User: The target is a VOC domain-containing protein from Pseudomonadota: MKIDYIEFSSPELAATKDFFAQAFGWTFNDYGPEYQELADAGVSGGIASGPLAPPLVILKTDDLEAALEKIRAAGAEITKTIFDFPGGRRFEFREPGGTEMAVWSER

The starting design is an antibody Fv: VH: QVQLQQPGTELVNPGASLKMSCKTSGYDFDFHGMHWVKQTPGQGLEWIGAIAASDGGTSYSQKFKGKATLTTDTSSSTAYMQLSSLTSEDSAVYYCARSGRGIMEYWGQGTSVTVSS VL: QIVLTQSPSSLAVSVGEKVTLSCKSSQSLESPKFGVGFLAWYQQKSGRSPKLLLHWYNTRASGVPDRFTGSGSGTDFTLTISSVKAEDLAVYYCQQHYNSELTFGGGTKLEIK

Backbone model:
């Protein structure tokens, strides 16, 4: 599994977007005041309107159920069980050191 | 459980302004979008605009710019829409709806607005 | 502004029949990253609020029966009801969420004979 998507959570989404555009030259697909998708940042990602939190790193797999079982067996807590994500499905977990992450698949 | 509570009816005079409420419960108001939709009998649904409660960011349909103003009060978990310079063409049902990325998962019961002639 | 055209404007069918409703967009609704159409379908019964049926063109909302399915791509999308029930009497709306200015189709009225 490899990093495929990075999701930022910002209580000041417009300010976050403007900083990334001005400082880094990033461009965005505009989904309204609640979400901005990164269009040209070197990795796929988005900015969600939400509480201040560490960026969510989202991994990709071909088999989401197998990944969930493997990650749980490695000692992670599943914080959000499989739910729908654009183009596929996703779950979220916390690894034993406390980092929150997600995994998604196309199917 | 997510609930969006709207007043049932409003009677208003032409030329007046109307500020209607959408009181919410059962979710974190600050971190979801609120959308507003107009429905005129026989004419279907029209999207008015959206507001993100956290920073007050808005997006409006071009048709409703200058007609509708969206605001929130996070201390009361309430979204508001103000309609200005009311005419009989503003008589309709107005819905609030909680959205995830423009997908309207939860709807209020609607406010029926009648602008007297 | 993205224009959505629904057809037919109305139809009447018997219980148990298969129904196909069309929604055509003035431009592609395909997500660049995910390759899915950013289109939602709503059901509205008389005197009630709209209810979300489908989003991302083919993903059913929680509690929506299997007889409701979405298909299509690009500019052409379809809602299919595989075996209509009396309770499916409603107006059906498509809605795009491809950009920040959301739009609805004009609706299709489904009547039961």
């Amino acid at each position: 599994m490899k990093i495929d998507y990075i999701e930022f959570s910002s209580p000041e989404l417009a300010a976050t977007k403007d900083f990334f555009a001005q400082a880094f030259g990033w461009t965005f697909n505009d989904y309204g005041p609640e979400y901005q998708e990164l269009a040209d940042a070197g990795v796929s990602g988005g900015i969600a309107s939400g509480p201040l939190a560490p960026p969510l790193v989202i991994l990709k797999t071909d088999d989401l159920e197998a990944a969930l079982e493997k990650i749980r067996a490695a000692g992670a807590e599943i914080t959000k069980t499989i739910f729908d994500f654009p183009g596929g499905r996703r779950f979220e977990f916390r690894e034993p050191g406390g980092t929150e992450m997600a995994v998604w698949s196309e199917r | 459980q997510v609930q969006l509570q709207q007043p049932g009816t409003e009677l208003v005079n032409p030329g007046a302004s109307l500020k209607m409420s959408c009181k919410t419960s059962g979710y974190d108001f600050d971190f979801h979008g609120m959308h507003w939709v107009k429905q005129t009998p026989g004419q279907g649904l029209e999207w008015i605009g959206a507001i993100a409660a956290s920073d007050g960011g808005t997006s409006y349909s071009q048709k409703f710019k200058g007609k509708a103003t969206l605001t929130t009060d996070t201390s009361s978990s309430t979204a508001y829409m103000q309609l200005s310079s009311l005419t009989s063409e503003d008589s309709a049902v107005y819905y609030c709806a909680r959205s995830g990325r423009g997908i309207m998962e939860y709807w209020g019961q609607g406010t029926s607005v009648t602008v007297s002639s | 502004q993205i224009v959505l055209t629904q057809s037919p404007s109305s139809l009447a069918v018997s219980v148990g029949e298969k129904v196909t409703l069309s929604c055509k967009s003035s431009q592609s609704l395909e997500s660049p990253k995910f390759g899915v159409g950013f289109l939602a379908w709503y059901q509205q019964k008389s005197g009630r609020s709209p209810k979300l049926l489908l989003h991302w063109y083919n993903t059913r909302a929680s509690g929506v029966p299997d007889r409701f399915t979405g298909s299509g791509s690009g500019t052409d999308f379809t809602l299919t009801i595989s075996s209509v029930k009396a309770e499916d009497l409603a107006v059906y709306y498509c809605q795009q969420h491809y950009n920040s200015e959301l739009t609805f189709g004009g609706g299709t009225k489904l009547e039961i004979k």

How does it sit on the target?

Reply: The heavy chain (HC) surrounds the target's Pro33 and Glu34 loop, reaches Pro11 to Ala14 and Ser49 to Pro51, and forms a salt bridge from HC Arg101 to target Glu7. The light chain (LC) covers target strand residues Asp4, Tyr5, Asp30 and Tyr31, plus the Asp84 to Gly87 loop.

Numbering is sequential along each chain. All structures are computed, and binding changes come from a model's assessment of each predicted interface, not from measurement.

User: What does LC Ser31Phe do?

Reply: It is predicted to impair binding severely. This CDR-L1 serine has no stable target contact, and the variant cannot be placed reliably, so contacts don't explain the loss. A bulky ring may disturb the loop.

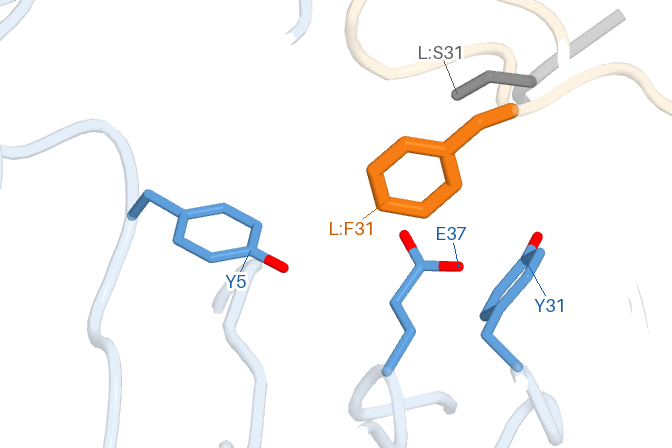
LC Ser31Phe, with the old side chain gray, the new one orange, and target Tyr5, Tyr31 and Glu37 blue. In every panel, a dashed line is a polar contact in that particular model; the discussion ignores those that don't recur across predictions.

User: What about LC Lys33His, in the same loop?

Reply: Predicted binding is essentially unchanged, so the starting design stays. Lysine forms a salt bridge with target Asp4 and rests against Tyr5 and Ser44. Histidine keeps that packing and hydrogen bonds to Asp4 and Ser44, which may compensate for the lost salt bridge.

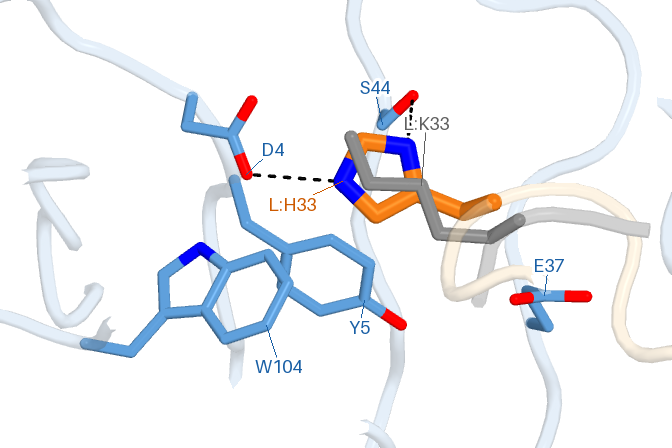
LC Lys33His beside target Asp4, Tyr5 and Ser44.

User: And LC Lys33Ala/Phe34Tyr/Asn99Gln?

Reply: This variant is computed to be highly unfavorable. Originally, LC Lys33 pairs with target Asp4, LC Phe34 nestles among target Tyr5, Phe85, Pro86 and Trp104, and LC Asn99 in CDR-L3 grazes target Asp30. Removing the charge or adding a hydroxyl to that hydrophobic cluster could be costly, but no dependable binding geometry emerges, and no single substitution can be blamed.

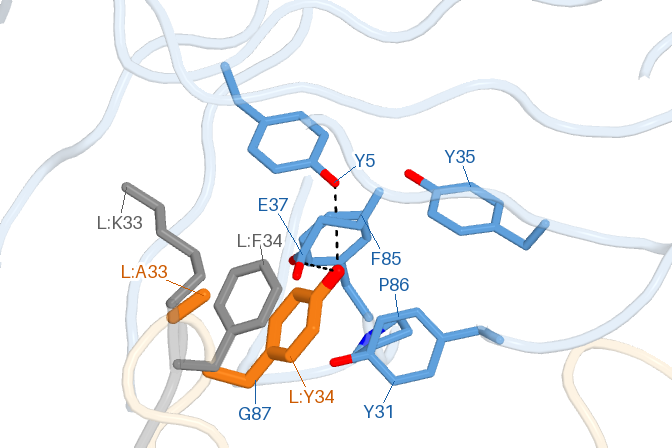
LC Lys33Ala/Phe34Tyr near target Tyr5, Phe85 and Pro86.

User: How does HC Phe31Met/Thr58Ile with LC Val36Ala fare?

Reply: It is predicted to bind far worse. Beforehand, HC Phe31 in CDR-H1 lies against target Gly50 and Pro51, HC Thr58 skims target Pro33, and LC Val36 meets target Gly87. Losing a flat ring and trimming the valine might weaken packing, though the variant's placement is uncertain and the effects cannot be separated.

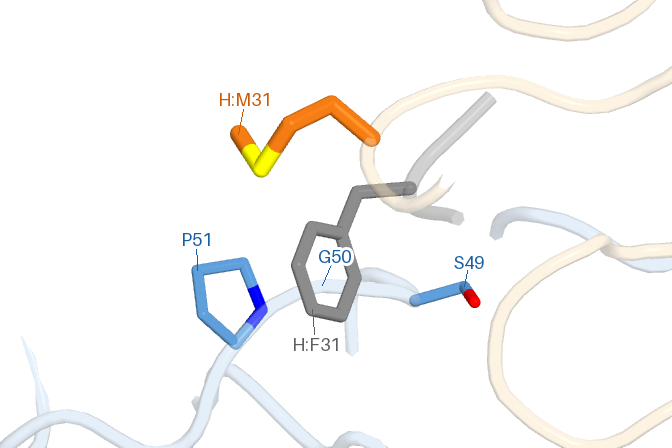
HC Phe31Met beside target Ser49, Gly50 and Pro51.

User: What happens with LC Tyr98Ala?

Reply: It is predicted to improve binding and becomes the best design so far. The CDR-L3 tyrosine only brushes target Asp30 and Tyr31, and alanine retains marginal contact with Tyr31. These contacts don't explain the gain; perhaps the ring occupies space without contributing much.

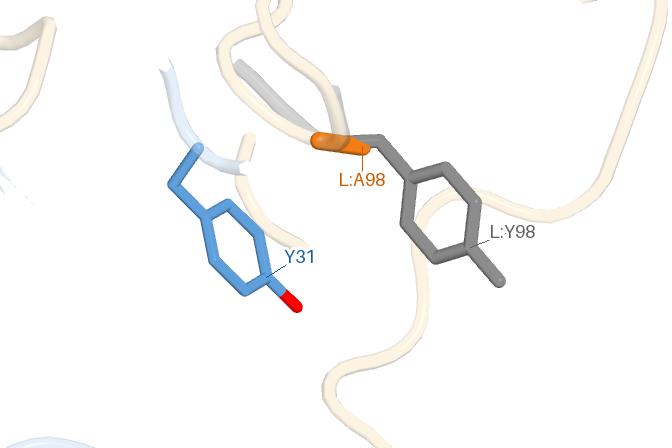
LC Tyr98Ala next to target Tyr31.

User: On that background, what does HC Phe31Tyr do?

Reply: It is computed to be roughly neutral and is not carried forward. Phenylalanine contacts target Gly50 and Pro51, while tyrosine contacts just Pro51. Either aromatic ring seems to suit the proline's surface.

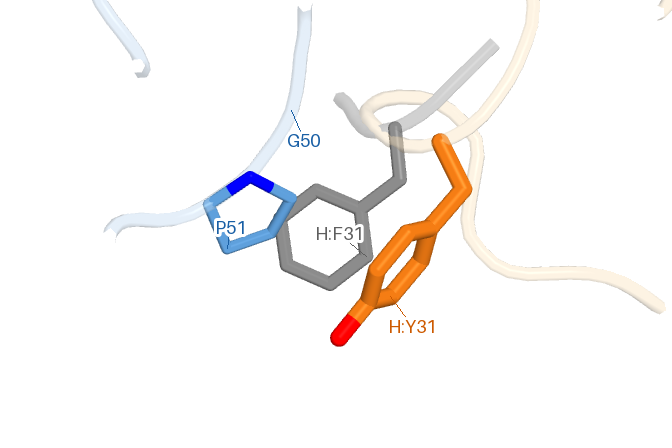
HC Phe31Tyr with target Gly50 and Pro51.

User: And HC Ser99Glu?

Reply: The substitution is computed to be strongly unfavorable. This CDR-H3 serine hydrogen bonds to target Glu34. The variant yields no trustworthy arrangement, but glutamate would replace a small hydrogen bond donor with a larger acid, probably crowding and repelling Glu34.

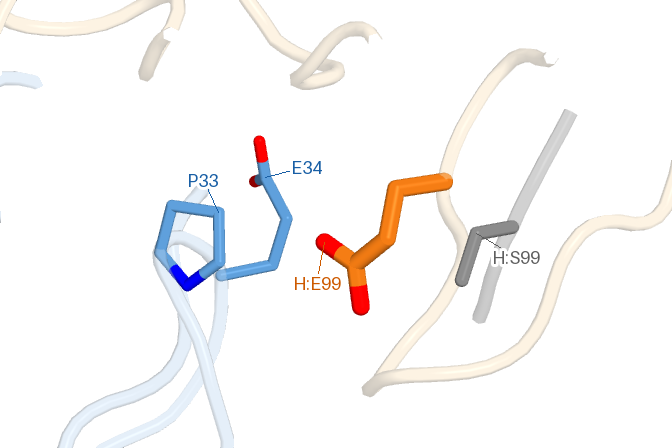
HC Ser99Glu near target Pro33 and Glu34.

User: How about LC Lys33Gln?

Reply: This variant is predicted to bind worse. Glutamine still touches target Ser44 and now reaches target Glu37 and the backbone of target Leu38, but it gives up Asp4 and Tyr5. Lysine and histidine both engage that pair, suggesting that the new contacts are a poor exchange.

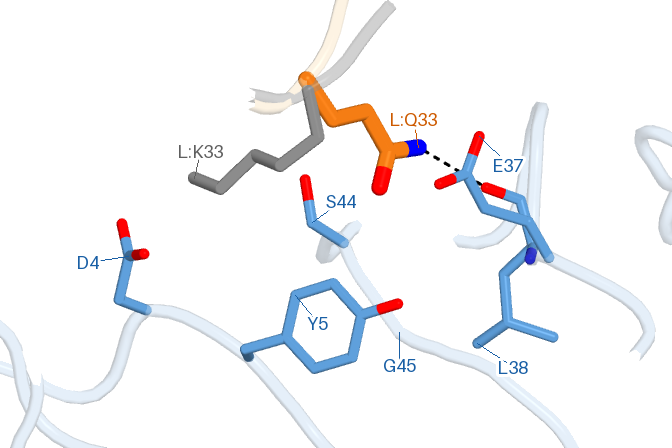
LC Lys33Gln among target Asp4, Tyr5, Glu37, Leu38 and Ser44.

User: What comes of LC Ser100Tyr?

Reply: It is predicted to impair binding greatly. The CDR-L3 serine holds target Asp30 through both a backbone-to-backbone hydrogen bond and a side-chain one. Tyrosine also has a hydroxyl, but its ring is probably too large for such a close approach. Its own contacts cannot be assigned with confidence.

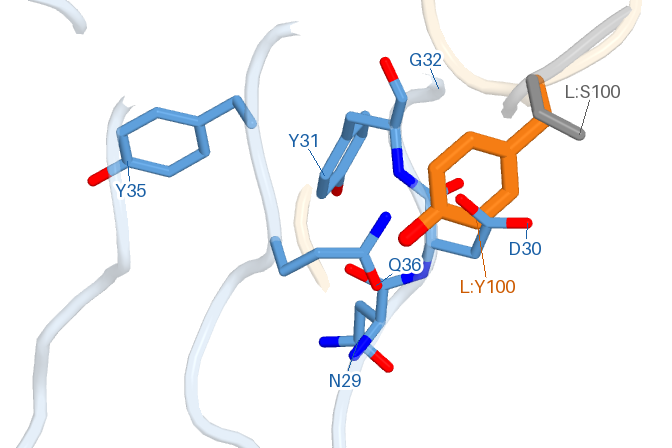
LC Ser100Tyr laid onto the earlier design's pose, near target Asn29, Asp30 and Tyr31.

User: What about LC Thr59Trp?

Reply: It is computed to be unfavorable. Threonine in CDR-L2 rests against target Asp84. Tryptophan keeps that contact and adds target Gly88, Arg89 and Arg107, while LC Asn58 gains a hydrogen bond to Arg107. The added contacts don't account for the loss, although partly burying charged groups may carry a cost.

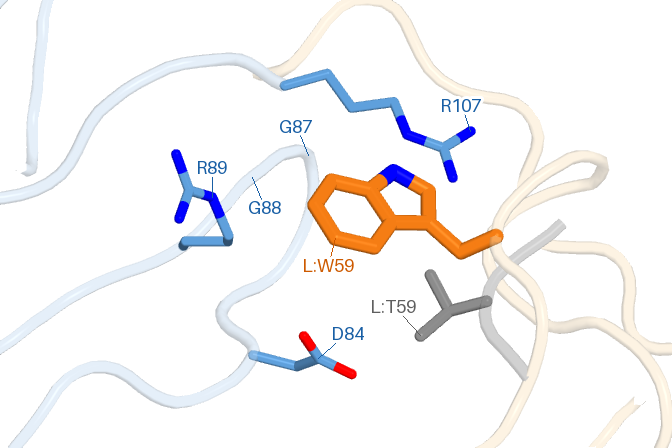
LC Thr59Trp with target Asp84, Gly88, Arg89 and Arg107.

User: And LC Phe34Thr?

Reply: The variant is predicted to bind much worse. Phenylalanine sits among target Tyr5, Phe85, Pro86 and Trp104, whereas the short, polar threonine makes no lasting contact. LC Trp56 also loses its packing against target Asp84 and Phe85, so the ring appears both to fill a hydrophobic site and to support neighboring contacts.

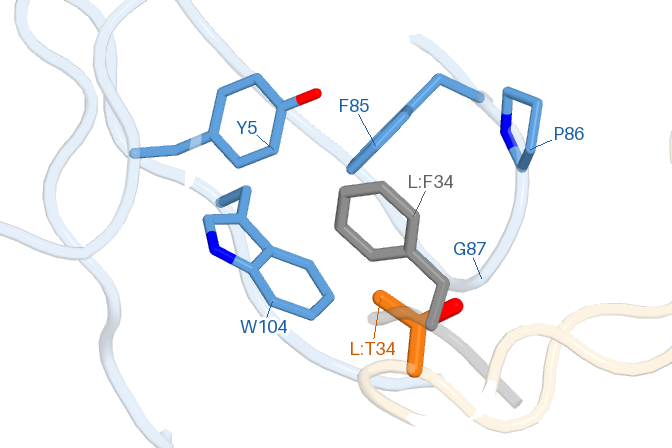
LC Phe34Thr amid target Tyr5, Phe85, Pro86 and Trp104.

User: What does HC Phe31Tyr with LC Lys33His/Phe38Leu do?

Reply: Together they are predicted to improve binding, and they join LC Tyr98Ala in the best design so far. HC Tyr31 keeps the contacts with target Gly50 and Pro51. LC His33 trades the salt bridge for hydrogen bonds to target Asp4 and Ser44, still touching Tyr5. LC Leu38 lies against target Tyr31 as phenylalanine does, and LC Pro32 newly meets target Glu37.

The first two substitutions are each about neutral alone, but the leucine is never isolated, so the gain could come from it or from the combination.

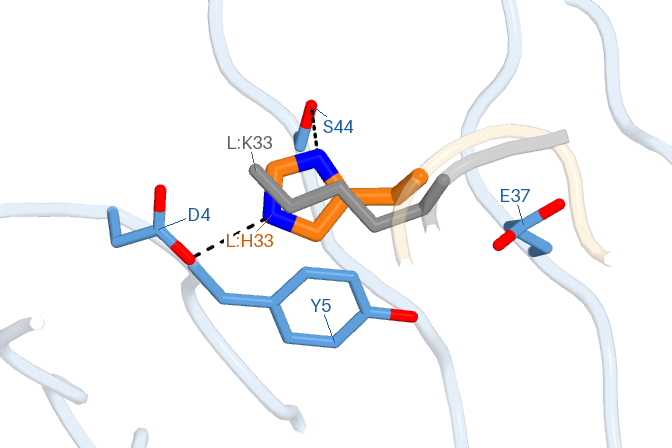
LC Lys33His in the combined variant, with target Asp4, Tyr5, Glu37 and Ser44.

User: How does HC Tyr31His/Ala50Ile/Gly57Val compare?

Reply: It is computed to be very unfavorable. HC His31 keeps target Pro51 but loses Gly50. In CDR-H2, HC Ile50 extends alanine's contact with target Pro33 to Glu34, and HC Val57 presses on Pro33, which glycine hardly reaches. Meanwhile, hydrogen bonds vanish from HC His35 to target Glu34 and from HC Asp55 to the target Ala14 backbone. Added bulk may displace these polar contacts, but the individual contributions are unresolved.

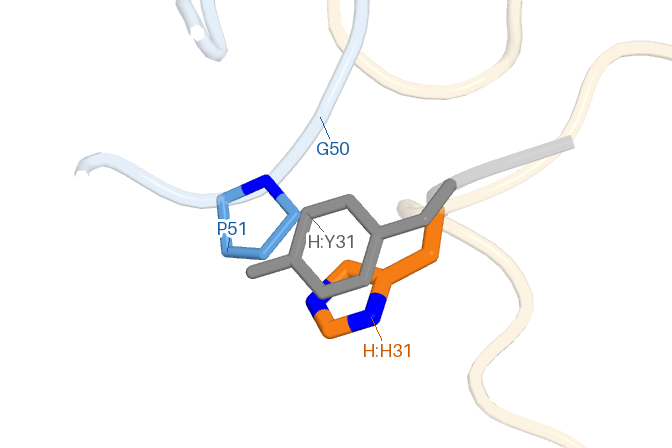
HC Tyr31His beside target Gly50 and Pro51.

User: What about HC Ala52Val?

Reply: This variant is predicted to bind better and becomes the best design so far. Alanine in CDR-H2 touches target Pro33, and valine covers both Pro33 and Glu34. HC Ala50 loses its Pro33 contact, while HC Tyr31 gains target Pro11 and Ser49. A modest increase in nonpolar bulk here seems to seat the HC more snugly.

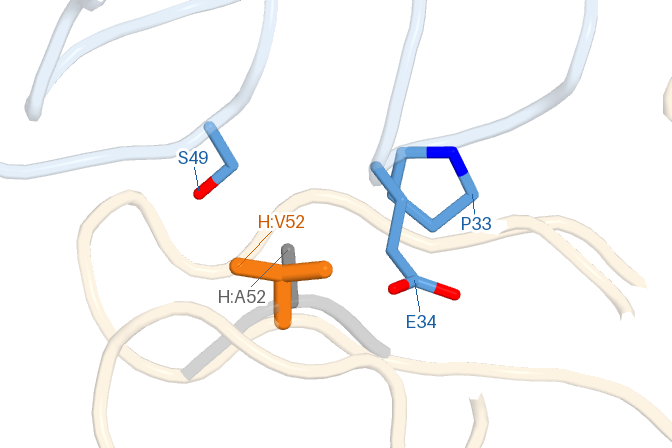
HC Ala52Val with target Pro33, Glu34 and Ser49.

User: And LC His33Arg?

Reply: It is predicted to impair binding, so histidine stays. Arginine replaces the hydrogen bond to target Asp4 with a salt bridge and preserves the Tyr5 and Ser44 contacts, but LC Pro32 loses touch with target Glu37. The longer side chain may shift the loop, and charge pairing with Asp4 apparently offers no advantage by itself.

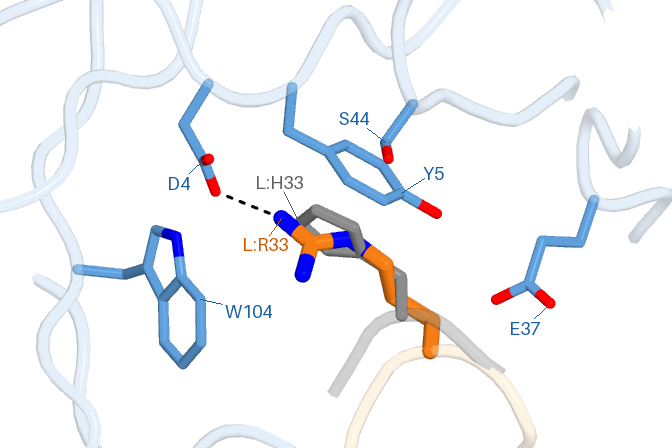
LC His33Arg near target Asp4, Tyr5, Glu37 and Ser44.

User: Which design comes out best overall?

Reply: The one carrying HC Phe31Tyr/Ala52Val and LC Lys33His/Phe38Leu/Tyr98Ala. It is predicted to bind far better than the starting design, with a confidently modelled interface.

Its sequence is: VH: QVQLQQPGTELVNPGASLKMSCKTSGYDFDYHGMHWVKQTPGQGLEWIGAIVASDGGTSYSQKFKGKATLTTDTSSSTAYMQLSSLTSEDSAVYYCARSGRGIMEYWGQGTSVTVSS VL: QIVLTQSPSSLAVSVGEKVTLSCKSSQSLESPHFGVGLLAWYQQKSGRSPKLLLHWYNTRASGVPDRFTGSGSGTDFTLTISSVKAEDLAVYYCQQHANSELTFGGGTKLEIK

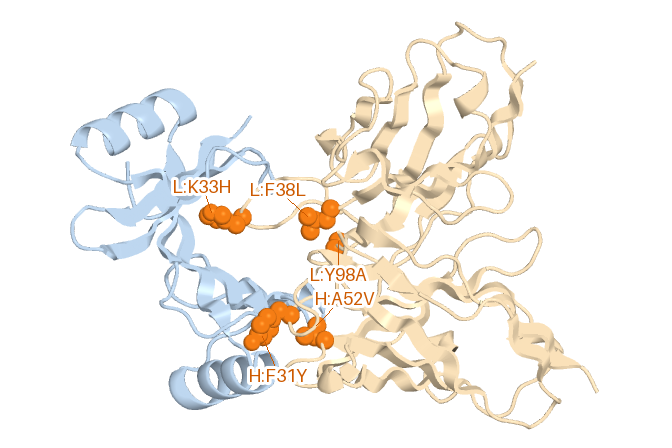
The whole final complex, with the target pale blue, the binder pale orange and the side chains that differ from the start as orange spheres.

User: What does this target want from a binder?

Reply: On the LC, the predictions favor phenylalanine at 34 for the target's Tyr5, Phe85, Pro86 and Trp104 cluster, and a small serine at 100 for target Asp30. LC 33 is best served by a residue engaging target Asp4, Tyr5 and Ser44: histidine matches lysine and beats arginine in the backgrounds compared. Alanine is preferred to tyrosine at LC 98, and leucine is accommodated at LC 38.

On the HC, they favor phenylalanine or tyrosine at 31 against target Pro51, valine at 52 over target Pro33 and Glu34, and a small hydrogen bond donor at 99 for Glu34. HC Ser54, Asp55 and Arg101 supply further polar contacts, though no variant tests them.

The predictions argue against placing an acid beside target Glu34, removing the LC Phe34 ring, or introducing large aromatics at LC 31, 59 or 100. Extra contact alone is no guarantee of better predicted binding, especially when existing hydrogen bonds are lost.